The target was UPF0305 protein BZ138_02705, from an unclassified Methanosphaera.

Target sequence: MGMVQVSSNIDLNSLKEILKREADNIYLEELHELSILFNEETRYLPENYKKNYVESVLNNIIIRFKALKNDQKRYTGKLSSKDVQNINVLLAEDEDAKRKHLNLLVVYATYFLKEPIHPLETVLPGPLKIEKKGKYYYCPIKKYHITNDNALCKYCIAKTVEE

Starting minibinder sequence: DSERERRVIDSAARELGDILRKDGFDEEFAKILVRLLLIAQDTGATLEIIRELASLVVDDEEADKYIKYLVKYRDEIERLIEKYERLN

A model of the two together, with the target as the first chain:
């Protein structure tokens, strides 16, 4: 598995084929590494909130990988220079490999599905929900993560929620 | 660390594979069972979610078989993991 780089004028359908090839390299050791990541990210939650959230996130990952592998749509439109920069950051080879498949799905959700990283059906802890109002998505947890360099929220199309 | 964890998994899978040999299964089958159990423990996810994760790696018919044996040998797998964590 080599380094992935995309040109500033890459065709969306060519990018999709790159994502599909990288998705074919998933194997059980990497799924185990993802489970460790989720366990760490949820360590502070009450057990019932952790279970509901993690199951929801795992199910979303499963659905998105299957959607990507079976995606036969033709896409139109262009990526901005900022989009290409973000894609190249996300697709850069992760030395510890823990986030590779999550980053791949972030690219797919953001630039192809046009969905937030946590889709609307995600079960967030407690009463929190991702909401769609008109054409925009709002995420109640994004404001807590926007300054975290390791968080994927800065790549998410959902907007923060003001209290 | 990652190397210690891999050693624990490999050791548990080797011993489980010896147990499963009478059922026609090998060490590689056992290693997948050990990893699936660890994912289930780490996440608290239902067996249906664990089956769907397995289906990303193996076909649907194989995923059902892995879940069947995961359930059948759950206690033994947990015992083996605990054993080799203490030895490492």

All structures and outcomes described here were computed, not measured by experiment.

## Mutant 1: L53M

Let's talk about L53M in the binder. It left predicted binding about the same. On helix 3, methionine lay against the target's Leu58 and Ile62 just as leucine had, suggesting that either hydrophobic side chain could serve. The starting sequence remained the best design so far.

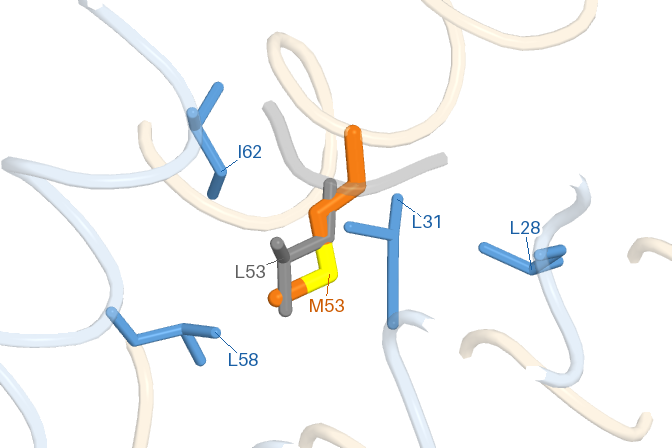
L53M near target Leu28, Leu31, Leu58 and Ile62, with the old side chain gray, the new one orange and target residues blue. These views use one predicted model apiece and draw its polar contacts as dashes; some don't hold up in repeat predictions, and the text doesn't count them.

## Mutant 2: E5N and R35L

In this model, E5N with R35L appeared to leave the binder better at binding the target. On helix 1, Asn5 removed a negative charge from beside the target's Glu33. On helix 2, Leu35 kept arginine's contacts with target Leu28 and Glu29 and replaced its hydrogen bond to His32 with packing. Binder Lys31 also gained a salt bridge to target Glu29. Less repulsion or better packing could explain the gain, but neither substitution was tested alone. Both were carried forward.

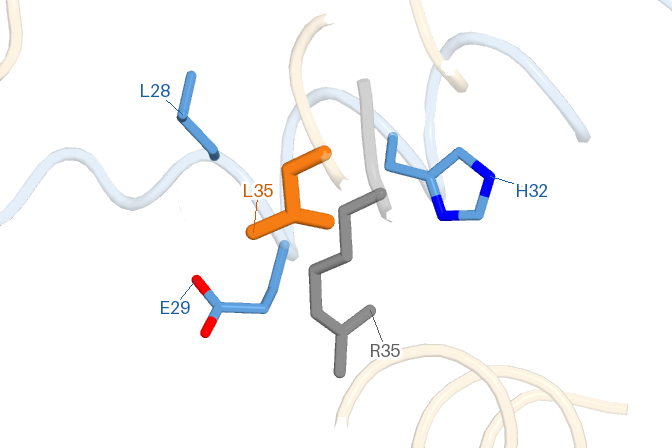
R35L beside target Leu28, Glu29 and His32.

## Mutant 3: I9K and K31Y

What I9K and K31Y produced together was weaker predicted binding. Where Ile9 had only grazed target His32, Lys9 hydrogen-bonded to it and formed a salt bridge with Glu33. Binder Tyr31, however, offered target Glu29 a hydrogen bond in place of lysine's salt bridge. That loss may have outweighed the new contacts, and the pair was dropped.

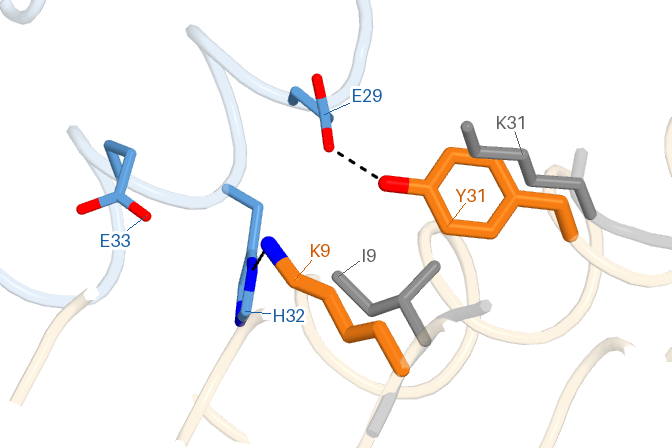
I9K and K31Y with target Glu29, His32 and Glu33.

## Mutant 4: T43H

It would seem that T43H left predicted affinity much lower. Thr43, at the end of binder helix 2, had rested against target Val54 and Leu58. Histidine kept those contacts, reached Ser35 and hydrogen-bonded to the Val54 backbone, while binder Asp42 lost its packing against target Ser35. Perhaps the ring was too bulky or polar for this site. Threonine stayed.

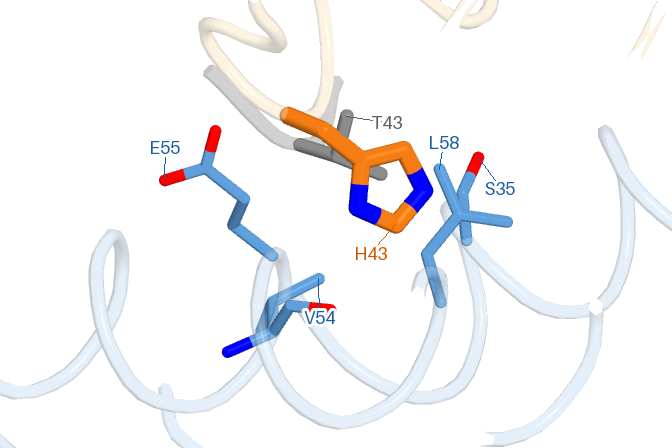
T43H among target Ser35, Val54, Glu55 and Leu58.

## Mutant 5: I9N

According to the structural model, I9N increased binding to the target. The binder's Asn9 turned a marginal contact with target His32 into a hydrogen bond, while binder Asp42 lost its own bond to that histidine. A small amide may have suited the polar ring better than isoleucine did. This mutant became the best design so far.

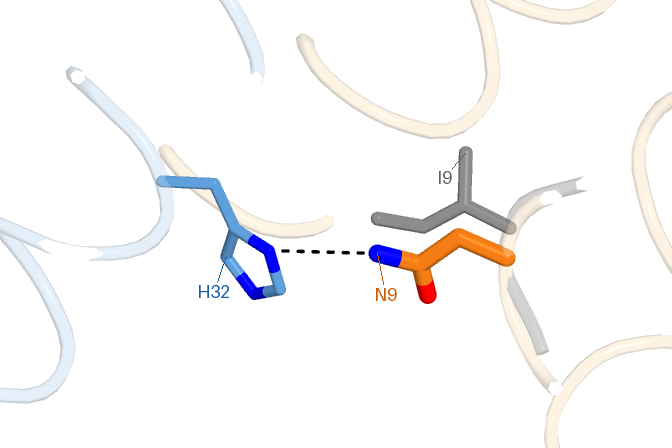
I9N next to target His32.

## Mutant 6: L35K

Where L35K was made, the binder's computed affinity fell steeply. Lysine still touched target Leu28 and Glu29 but no longer His32. The binder also lost Lys31's salt bridge and the hydrogen bonds from Ser2 and Asn9. A positive charge may have been poorly tolerated beside the target's hydrophobic Leu28, consistent with the earlier result when arginine was replaced. Leucine was retained.

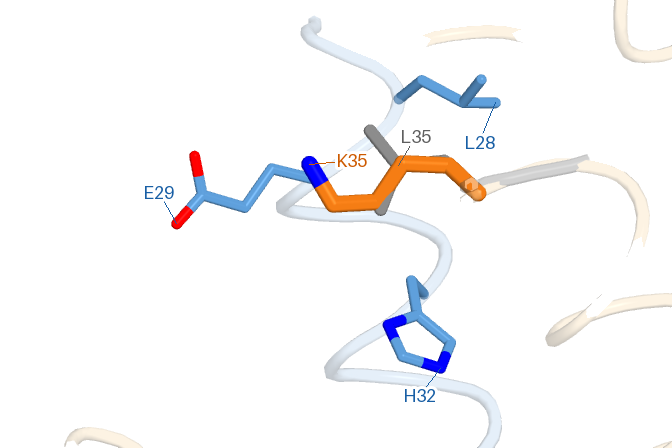
L35K facing target Leu28, Glu29 and His32.

## Mutant 7: K31R

Consider K31R, which made little difference to predicted binding. The binder's Arg31 only brushed target Glu29, giving up lysine's salt bridge, while binder Ile39 gained contact with target Leu58. Either the changes offset each other or the bridge was dispensable, which cautions against blaming mutant 3 on its loss alone. Lysine stayed.

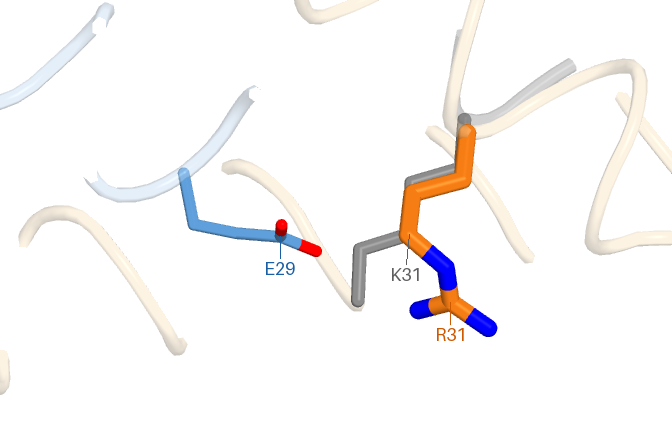
K31R alongside target Glu29.

## Mutant 8: K31E and L35F

As modelled, K31E with L35F left the binder far worse at binding the target. Glu31 made no lasting target contact, plausibly because lysine's former partner, Glu29, repelled it. Binder Phe35 met the same target residues as leucine, but its neighbour Leu36 lost contact with target Leu28. Charge reversal, ring bulk or both could have been responsible, and neither substitution was kept.

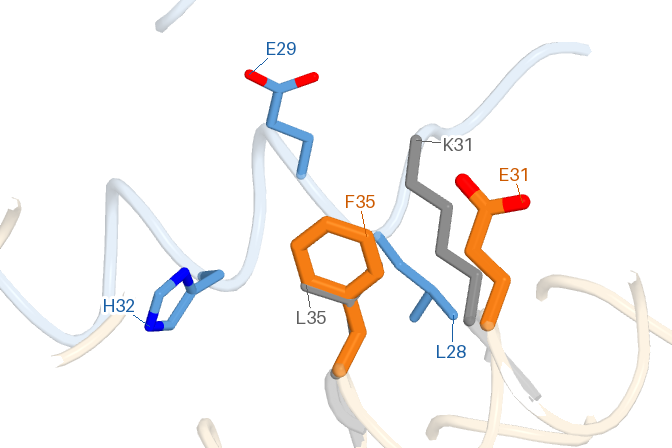
K31E and L35F with target Leu28, Glu29 and His32.

## Mutant 9: I32A

What I32A produced was tighter predicted binding. Ile32 on binder helix 2 had packed against target Leu28, which alanine scarcely reached. Further along the binder, Ile39 and Thr43 gained contact with target Ser35, and the Gly44 backbone hydrogen-bonded to target Lys51. The smaller side chain may have let the helix settle more favorably, although some hydrogen bonds disappeared, including that of binder Asn9. I32A joined the best design so far.

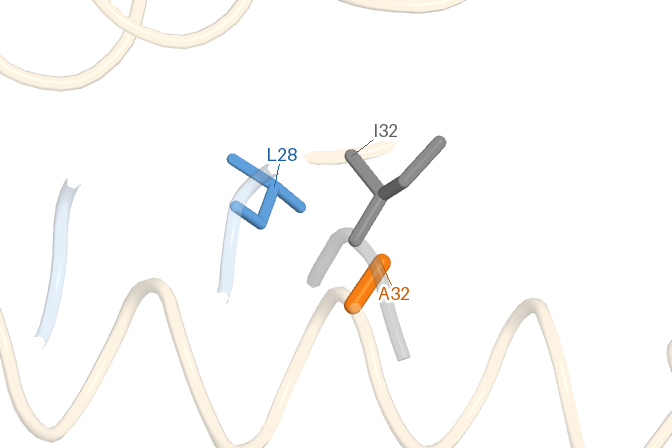
I32A opposite target Leu28.

## Mutant 10: Y66F

Y66F seemed to leave computed affinity about where it was. On binder helix 4, both rings lay at the fringe of the interface, hardly meeting target Leu28, so the hydroxyl probably contributed little. The substitution was not adopted.

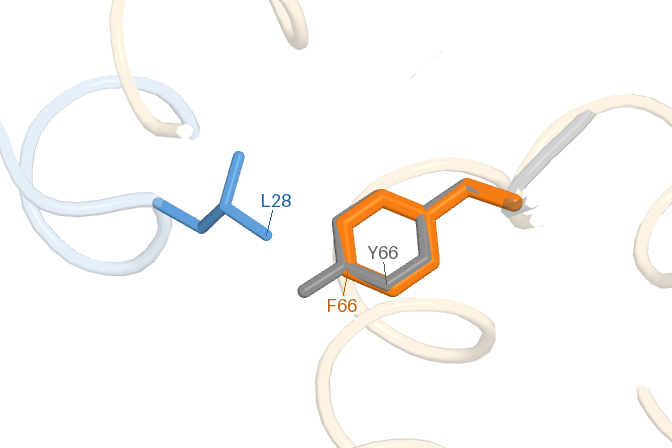
Y66F near target Leu28.

## Mutant 11: E52P and L56F

According to the model, E52P with L56F greatly decreased binding. Binder Pro52 still touched target Ile62 but lost glutamate's salt bridge to Lys66. Binder Phe56 kept target Phe65, yet left Ile62, Lys66 and Lys69 for Ile26 and Leu31. Proline lacks the backbone hydrogen-bond donor that a helix relies on, so it may have distorted helix 3, and the larger ring may have fitted poorly. Both were discarded.

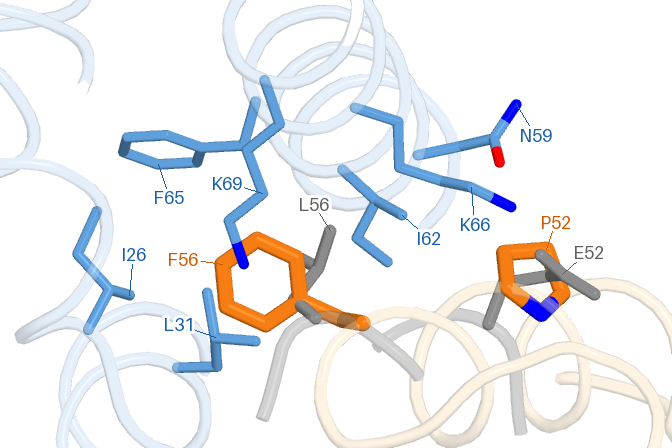
E52P and L56F amid target Ile26, Leu31, Ile62, Phe65, Lys66 and Lys69.

## Mutant 12: L56E

Where L56E was made, predicted affinity slipped. Glutamate formed a salt bridge with target Lys69 and stayed against Phe65 and Lys66, but lost leucine's contact with Ile62. Binder Ser55 also lost its hydrogen bond to target Lys66. The new charge pair apparently could not repay those losses, so leucine remained.

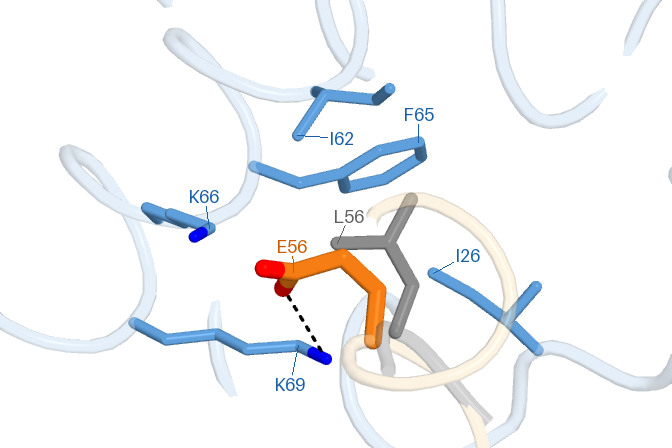
L56E with target Ile26, Ile62, Phe65, Lys66 and Lys69.

## Mutant 13: A32R and E52R

Let's turn to A32R with E52R. The pair hurt modelled binding. Binder Arg32 restored packing against target Leu28, at a position where trimming had helped. Binder Arg52 hydrogen-bonded to target Asn59 and kept Ile62, but forfeited the salt bridge to Lys66. Renewed bulk and reversed charge were both plausible causes, and neither substitution was carried forward.

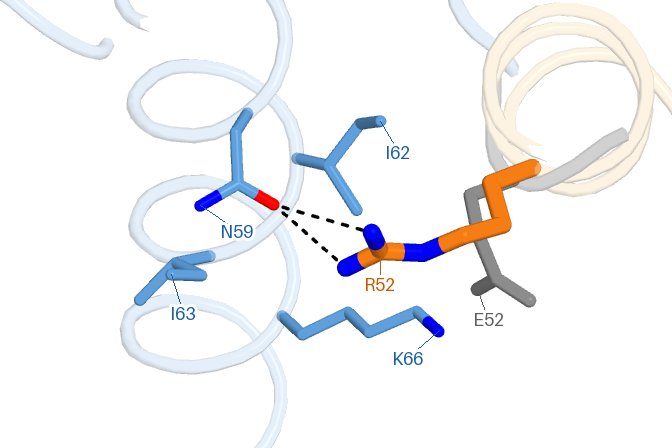
E52R beside target Asn59, Ile62, Ile63 and Lys66.

## Mutant 14: L36F and I49V

In this model, L36F with I49V appeared to make a poorer binder. Like the residues they replaced, Phe36 lay against target Leu28, and Val49 against target Glu55 and Leu58. Elsewhere, binder Gly44 and Val57 lost contacts with target Lys51 and Leu28, respectively. The contacts did not clearly explain the decline, and the pair was set aside.

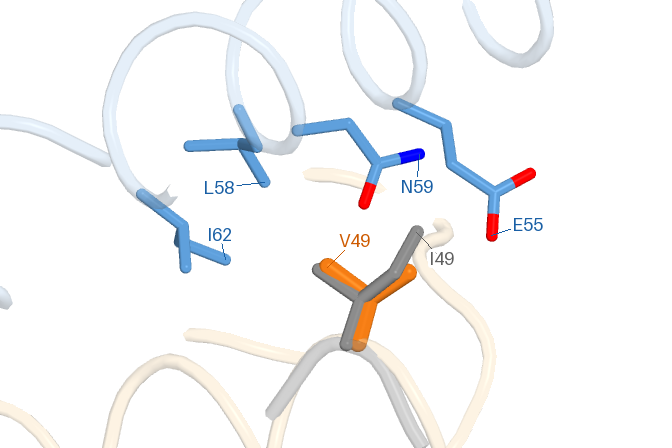
I49V near target Glu55, Leu58, Asn59 and Ile62.

## Mutant 15: A32S

What A32S produced was essentially unaltered predicted binding. Serine, like alanine, made only glancing contact with target Leu28, suggesting that small size mattered more than polarity here. Alanine was kept.

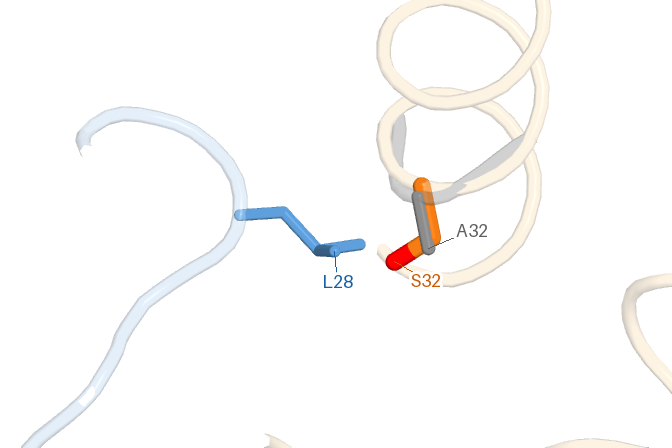
A32S opposite target Leu28.

## The overall best design

Mutant 9, carrying E5N, I9N, I32A and R35L, was the best overall. It ranked far above the start in the predictions, and its interface was modelled with confidence.

Final sequence: DSERNRRVNDSAARELGDILRKDGFDEEFAKALVLLLLIAQDTGATLEIIRELASLVVDDEEADKYIKYLVKYRDEIERLIEKYERLN

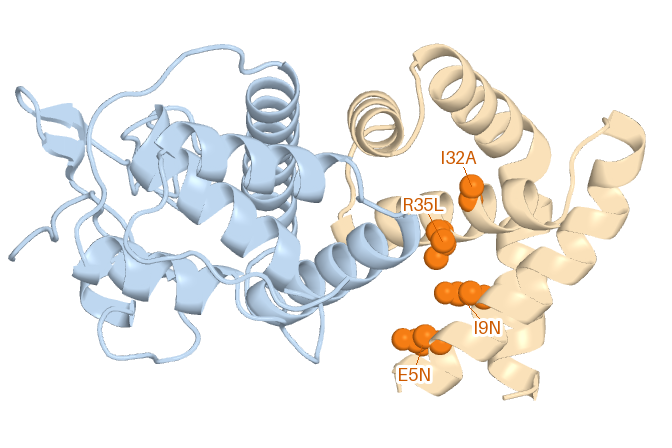
The final complex, with the target pale blue, the binder pale orange and side chains that differ from the start as orange spheres.

## What the target wants from a binder

The predictions favored aliphatic side chains along two binder helices. On helix 2, Leu35, Leu36, Leu38 and Ile39 covered the target patch around Leu28, Leu31 and His32, and compact Thr43 met target Val54 and Leu58. On helix 3, Ile49, Leu53 and Leu56 covered target Leu58, Ile62 and Phe65, while Val57 reached target Leu28. Methionine served about equally at binder position 53.

Around this core, the predictions favored a small residue at binder position 32, asparagine at 9 and possibly a neutral residue at 5. Binder Glu52 paired with target Lys66, and binder Lys31 with target Glu29, although arginine was tolerated without that bridge.

They disfavored lysine at binder position 35, histidine at 43 and glutamate at 56. Charge reversal at 31 or 52, proline at 52 and phenylalanine at 35, 36 or 56 also looked best avoided, though each was tested only alongside another substitution.